Fitting a minibinder to Vibrio flavodoxin

A phenylalanine on a loop, just ahead of a helical histidine and arginine, marks this site on the target, Vibrio flavodoxin. A 74-residue minibinder meets it with two helices. Every structure and outcome here is computed, and none comes from measurement.

Target sequence: MSNQNEEHQALIERKNQWLYSQVDVKYPTKESLAGRKLYKHFQSNKTYSTVSVDDSFSSNVVDELFIVDFHRLTICFATLYSNHWDDKESQSLIIEFLTQIILEPDFPIIIGFKNGEPIGCALGTICDREILISDIYLLNDEKGSYLNFVQQIVNFTDNNFDVDKYIIEHHESHLITS

Starting binder: SREEEFRNEMRLLLEYFAKLFDRNKDDPEKLEELMAKFLIEAEDIIEFFGMDLEYYLEEYRREMREIVREILRQ

Computed backbone of the complex, before any changes:
Amino acid sequence: MSNQNEEHQALIERKNQWLYSQVDVKYPTKESLAGRKLYKHFQSNKTYSTVSVDDSFSSNVVDELFIVDFHRLTICFATLYSNHWDDKESQSLIIEFLTQIILEPDFPIIIGFKNGEPIGCALGTICDREILISDIYLLNDEKGSYLNFVQQIVNFTDNNFDVDKYIIEHHESHLITS
Amino acid sequence: SREEEFRNEMRLLLEYFAKLFDRNKDDPEKLEELMAKFLIEAEDIIEFFGMDLEYYLEEYRREMREIVREILRQ
């Protein structure tokens, strides 16, 4: 019951160390540092699971998944993820933090589009043929859509990266309700 | 407002590229490459928000050049 996080510790540490370092720059804004602090507090209630590719999967939530290659799409990721907070000030701080990300191949940002609109996001962390899929947000997440979105991302990453093990970081509330 | 959103996205883009310019300030060819990349991304934002492309692209080109000059003076 209590050992689910220790199995994946190295990959979790790799993500957090990389992400937190994005504001370790010469001239960080105080908003981006405050955003990092707020993000760290949000991370305290995460759980982890392993998911396998499902070739028979047919319950797509988004029409297209896209690997971010422009900074504007990083802003899109930050804006989507900021919806985990209810207040505009917190959303602004999270956006200031997450837009500090410099795109790197081992840390892909993924955006999901439906009818031309961005509705979901995730961050990947790749090491040694394993990927941690984290920082997941899905707009208007009705019952069952979240897990279908996760499976859609897993199948997408199998087709786009040289990985064979998929670890998913969940916000606690998503797993408790099912 | 839409204009406030446009200006905020441009501010974030400027901050992002300022960081890249500072990391590469000792490589003149990389600085030229980064300026070209900045202008491509600036154009995308200007067009997305329906702003005057020629006017705003020149305004932000000038602003980024000034930021780069300040970085190189340090």

Each trial makes swaps in the working design, the best binder so far, and is compared with it.

1. Problem: Binder Leu12 (helix 1) rests on target Ile75 and Thr99, binder Phe48 (helix 2) lies against target Arg72, and the binder's terminal Gln74 has no steady partner. What do Leu12Phe, Phe48His and Gln74Glu do? Solution: Predicted affinity increases, and all three are kept. Phe12 adds target Ile95 and Glu96 to its packing and makes a backbone hydrogen bond to target His71. His48 grazes target Arg72, which loses its salt bridge to binder Glu9, while Glu74 pairs with target Lys26. Fuller packing and the new charge pair may help, but neither is isolated.

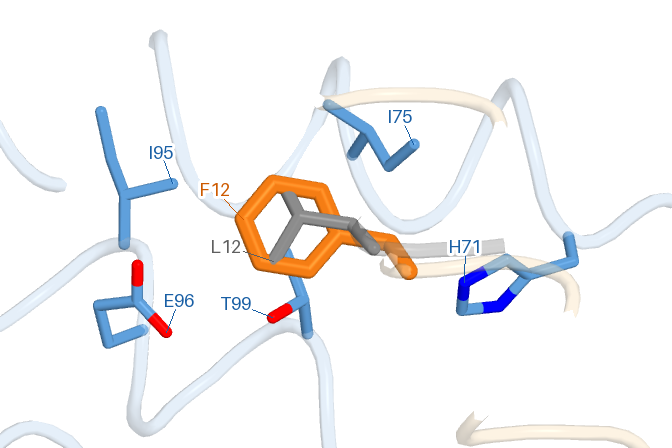
Leu12Phe (old side chain gray, new orange) among target His71, Ile75, Ile95, Glu96 and Thr99 (blue). These views use one predicted model apiece and draw its polar contacts as dashes; the text counts only contacts that most of the models share.

2. Problem: Binder Glu41 (helix 2) touches target Phe70 and His71, hydrogen-bonding to the latter's backbone. What follows from Glu41Leu? Solution: Predicted affinity decreases sharply. No reliable pose emerges, plausibly because leucine's side chain cannot make that bond.

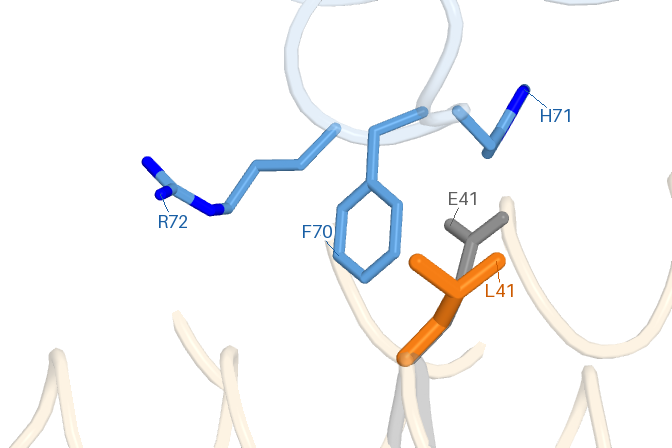
Glu41Leu, overlaid on the earlier pose, near target Phe70, His71 and Arg72.

3. Problem: Binder Glu15 (helix 1) hydrogen-bonds to target Gln100 and sits near the like-charged target Glu96. How does Glu15Arg fare? Solution: It is less likely to bind, by the model. Arg15 keeps the hydrogen bond and forms a salt bridge with Glu96. However, binder Lys19 trades the Gln100 side chain for the backbone of target Gln22, and binder Asp44 leaves target Phe70. These shifts may outweigh the bridge.

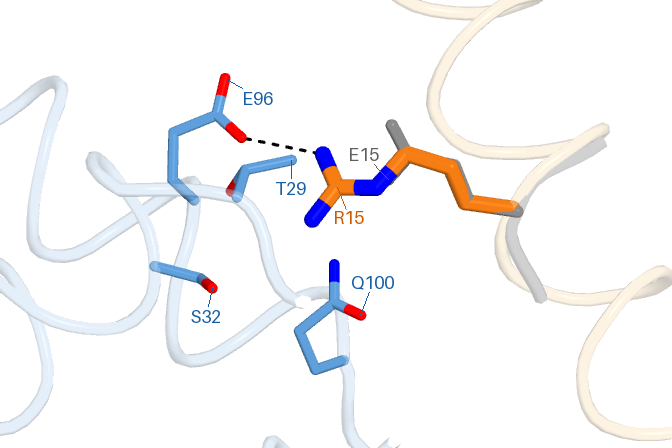
Glu15Arg beside target Glu96 and Gln100.

4. Problem: Binder Arg23 (helix 1) touches target Ile102 and pairs with target Glu104. Binder Ile40 and Asp44 (helix 2) meet target Phe70, with Asp44 also bridging to target Arg72. What about Arg23His, Ile40Leu and Asp44Phe? Solution: Binding becomes far less likely, by the model. The pose is uncertain, and removing two salt bridges may contribute.

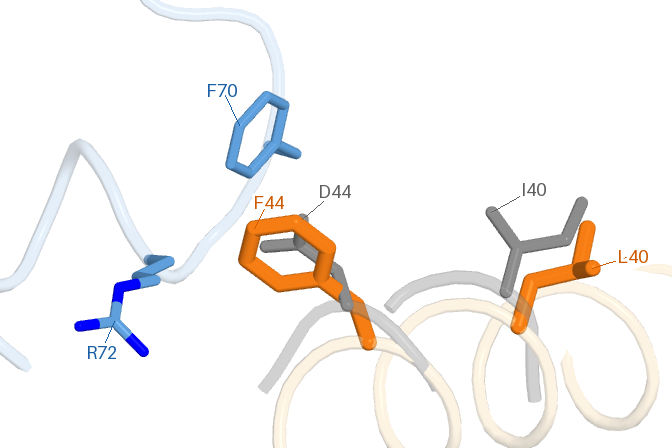
Asp44Phe and Ile40Leu near target Phe70 and Arg72.

5. Problem: Binder Arg11 (helix 1) forms a salt bridge with target Glu96. What does Arg11Leu do? Solution: It brings a large decrease in predicted affinity. The binder cannot be placed reliably, suggesting that the positive charge matters.

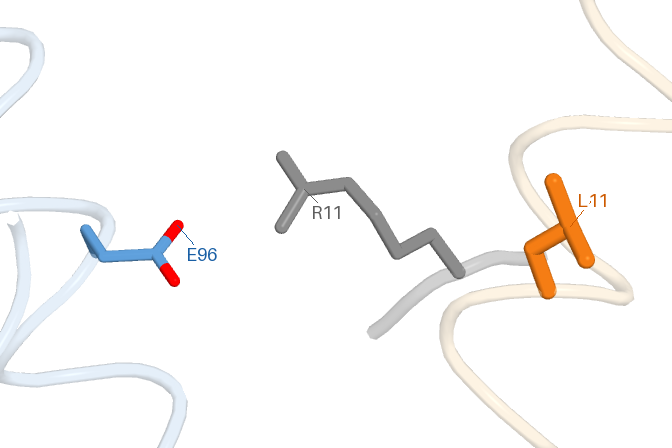
Arg11Leu beside target Glu96.

6. Problem: Binder Arg23 contacts target Ile102 and Glu104. How does Arg23Met fare alone? Solution: Predicted affinity falls steeply, with no dependable pose. Methionine offers a long chain for packing but no charge, so the missing salt bridge is a likely cause.

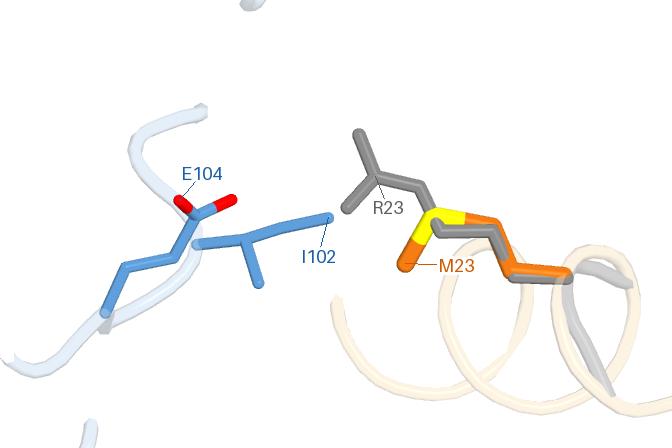
Arg23Met, overlaid on the earlier pose, near target Ile102 and Glu104.

7. Problem: Binder Tyr16 (helix 1) lies against target His71, Ile101 and Ile102 and hydrogen-bonds to the backbone of target Leu103. What comes of Tyr16Arg? Solution: By the model, this variant is much less likely to bind. Its placement is unresolved. A flexible, charged chain probably suits this largely nonpolar patch less than a ring does.

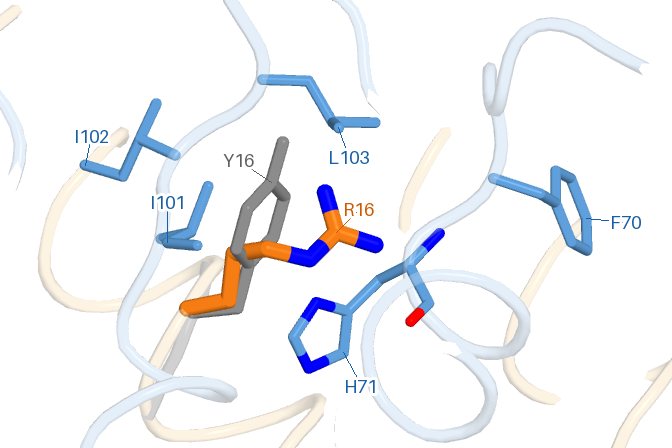
Tyr16Arg, overlaid on the earlier pose, among target His71, Ile101, Ile102 and Leu103.

8. Problem: Binder Lys19 (helix 1) touches target Val25 and Ile102 and hydrogen-bonds to the side chain and backbone of target Gln100. What does Lys19Gly change? Solution: Predicted affinity decreases greatly, leaving the pose in doubt. Glycine has no side chain for those contacts and may also loosen the helix.

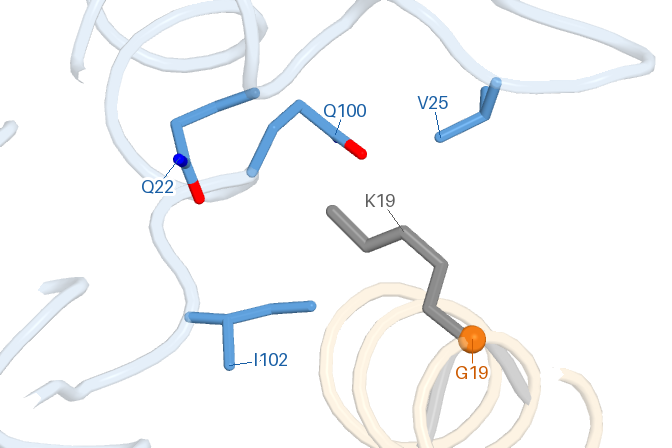
Lys19Gly, overlaid on the earlier pose, near target Val25, Gln100 and Ile102.

9. Problem: Binder Glu15 bonds to target Gln100, close to target Glu96. What happens with the neutral Glu15Asn? Solution: Predicted affinity decreases. Asn15 makes no lasting target contact, perhaps because it is too short to reach Gln100.

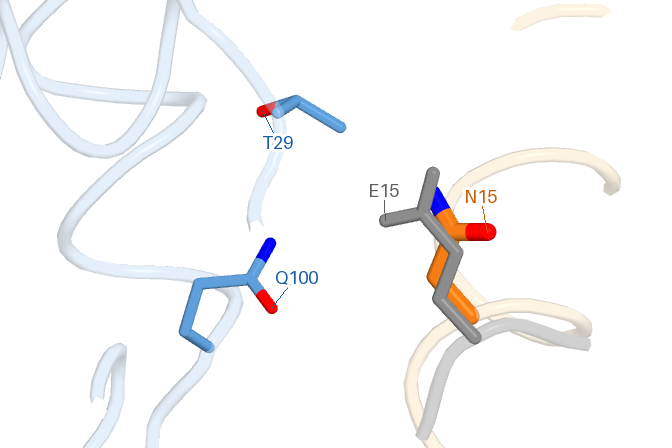
Glu15Asn with target Thr29 and Gln100.

10. Problem: On helix 1, binder Phe12 sits among target Ile75, Ile95, Glu96 and Thr99, binder Glu15 bonds to target Gln100, and binder Leu20 touches target Ile102. What do Phe12Tyr, Glu15Lys and Leu20Val do? Solution: They make binding less likely, by the model. Without a trustworthy pose, contacts cannot explain the loss.

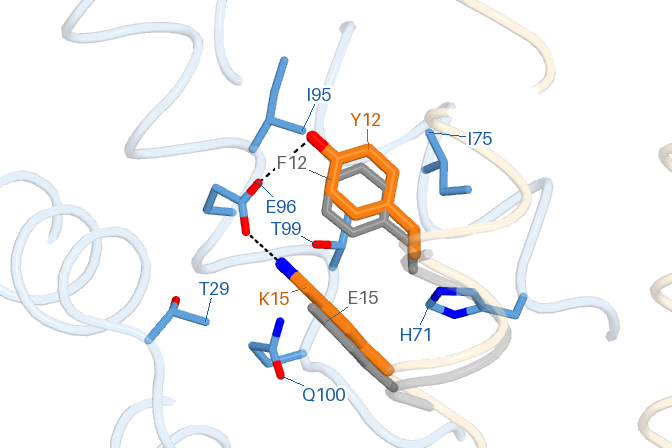
Phe12Tyr and Glu15Lys near target Ile75, Glu96, Thr99 and Gln100.

11. Problem: Binder Tyr16 packs near and bonds to the backbone of target Leu103, binder Asp44 contacts target Phe70 and Arg72, and binder Ile45 (helix 2) brushes that arginine. What about Tyr16Phe, Asp44Glu and Ile45His? Solution: Predicted affinity drops sharply, and no clear pose remains. Losing the tyrosine hydroxyl or crowding Arg72 could each be responsible.

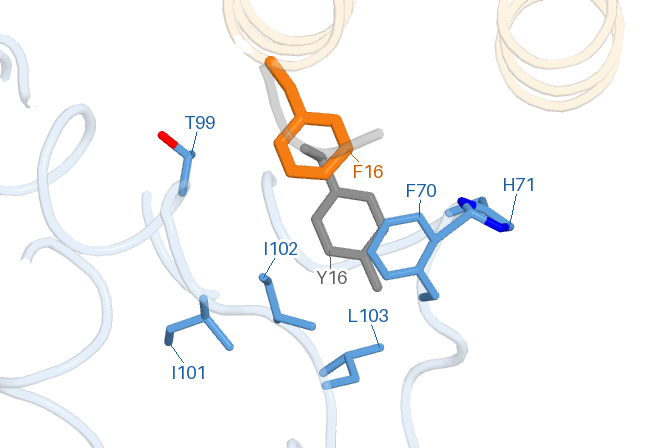
Tyr16Phe among target His71, Ile101, Ile102 and Leu103.

12. Problem: Binder Glu9 (helix 1) leans on target Arg72 and Ile75, binder Arg11 pairs with target Glu96, and binder Lys19 contacts target Val25, Gln100 and Ile102. How do Glu9Lys, Arg11Glu and Lys19Ala fare? Solution: The model makes binding far less likely and settles on no pose. Both charge reversals may introduce repulsion, and alanine cannot supply lysine's hydrogen bonds.

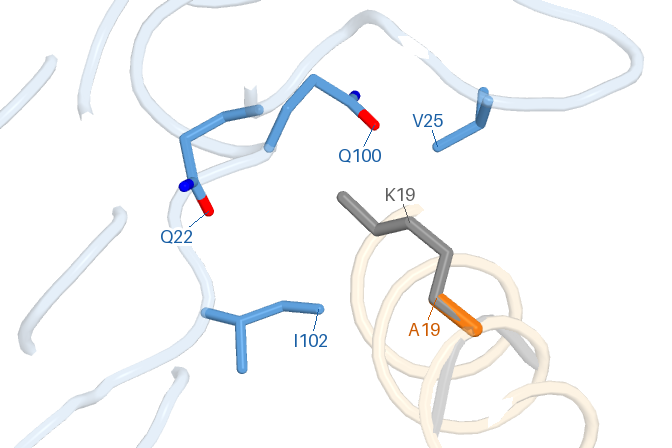
Lys19Ala, overlaid on the earlier pose, near target Val25, Gln100 and Ile102.

13. Problem: Binder Leu13 (helix 1) rests against target His71. What does Leu13Ile do? Solution: A large decrease in predicted affinity follows, with uncertain placement. Isoleucine branches nearer the backbone, which may spoil the fit against the histidine or within the binder.

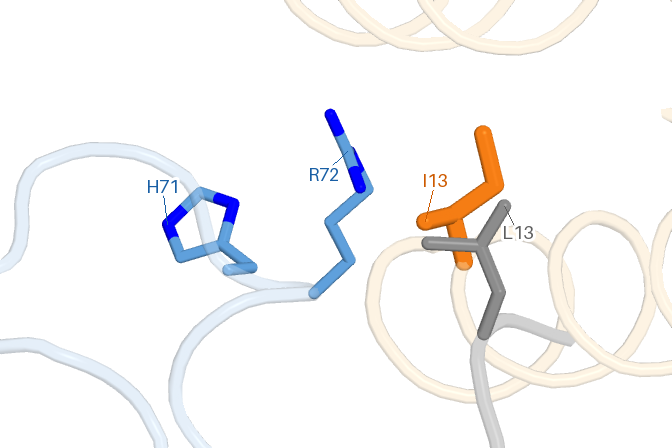
Leu13Ile beside target His71 and Arg72.

14. Problem: Binder Glu15, Glu41 and Glu74 engage target Gln100, the His71 backbone and Lys26, respectively. What follows from Glu15Asp, Glu41Lys and Glu74Ile? Solution: The variant is far less likely to bind, by the model. Its pose is unreliable. All three polar links may suffer, so no single swap takes the blame.

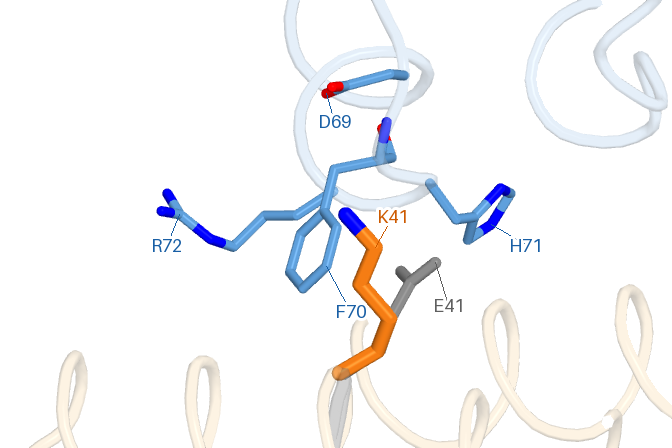
Glu41Lys, overlaid on the earlier pose, near target Phe70, His71 and Arg72.

15. Problem: Binder Glu9 touches target Arg72 and Ile75. What comes of Glu9Asn? Solution: Predicted affinity increases greatly, and Asn9 joins the working design. It keeps only the Ile75 contact, while binder His48 settles against Arg72 and binder Glu15 loses its bond to target Gln100. The shorter, neutral side chain may free Arg72 to sit better against helix 2.

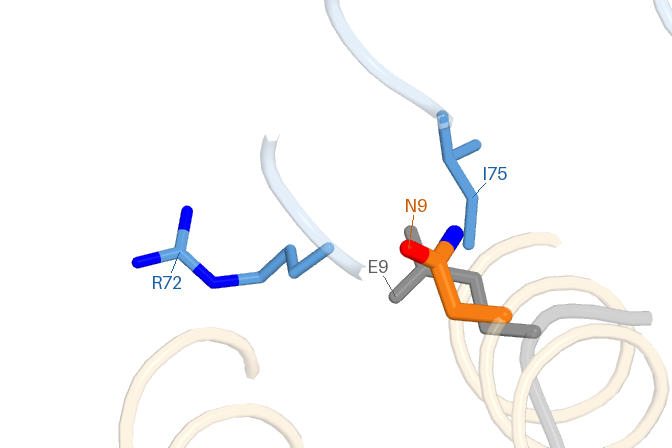
Glu9Asn beside target Arg72 and Ile75.

16. Problem: Binder Glu41 touches target Phe70 and bonds to the backbone of target His71. How does Glu41Gln fare? Solution: Predicted affinity decreases steeply. Gln41 keeps the bond and rests on His71, but the pose shifts and binder Glu74 parts from target Lys26. As with leucine and lysine here, the negative charge is gone, and that charge may suit the start of the target helix at His71.

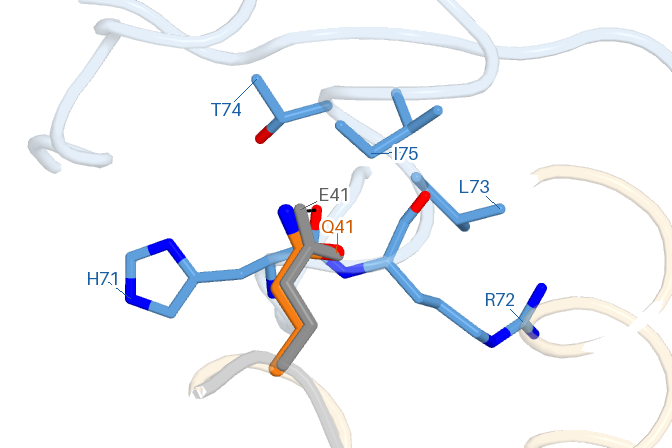
Glu41Gln, with the old binder overlaid on the new pose, near target His71 and Arg72.

17. Problem: Binder Arg11 pairs with target Glu96, binder Phe12 meets target Ile75, Ile95, Glu96 and Thr99, and binder Asp26, in a loop, has no steady partner. What do Arg11Lys, Phe12Tyr and Asp26Asn do? Solution: Predicted affinity is about unchanged, and the swaps are not kept. Lys11 preserves the salt bridge, Tyr12 retains the packing and adds a hydrogen bond to Glu96, and Asn26 stays unengaged. Conserving the charge and the ring appears sufficient.

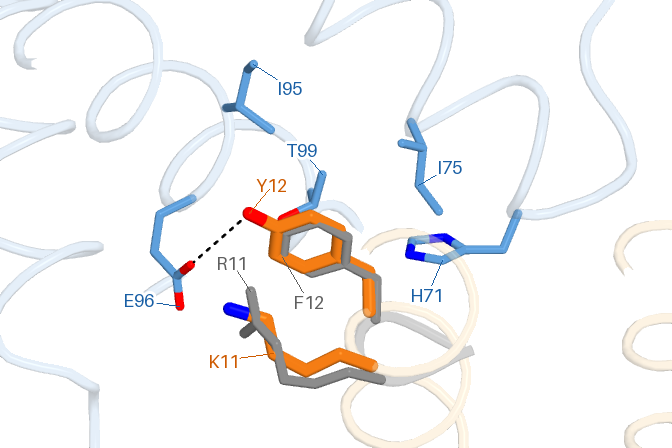
Phe12Tyr and Arg11Lys among target Ile75, Ile95, Glu96 and Thr99.

The best design comes from trial 15 and carries Glu9Asn, Leu12Phe, Phe48His and Gln74Glu. Its predicted affinity is far above that of the start, and its interface is modelled with confidence.

Final binder: SREEEFRNNMRFLLEYFAKLFDRNKDDPEKLEELMAKFLIEAEDIIEHFGMDLEYYLEEYRREMREIVREILRE

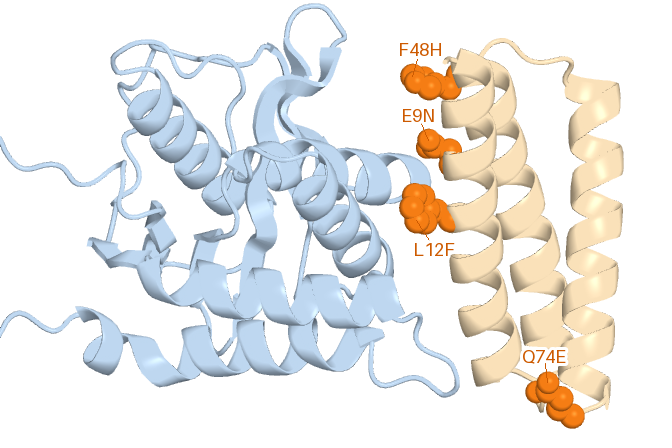
The final complex, with the target pale blue, the binder pale orange and side chains that differ from the start as orange spheres.

On binder helix 1, the predictions favor an aromatic ring at 12 against target Ile75, Ile95 and Thr99, leucine at 13 against target His71, and tyrosine at 16 across target His71 and Ile102. Around these they favor asparagine at 9, a positive charge at 11 for target Glu96, lysine at 19 for target Gln100, and arginine at 23 beside target Ile102.

On helix 2, they favor glutamate at 41 for the backbone of target His71. Binder Ile40, Asp44, Ile45 and His48 together cover target Phe70 and Arg72, and the binder's terminal Glu74 reaches target Lys26, though none of these five is tested alone.

The predictions argue against removing the charges at 11, 23 or 41, stripping the side chain at 19, or placing isoleucine at 13 or arginine at 16. They also favor keeping binder Glu15, even over an arginine that adds a salt bridge.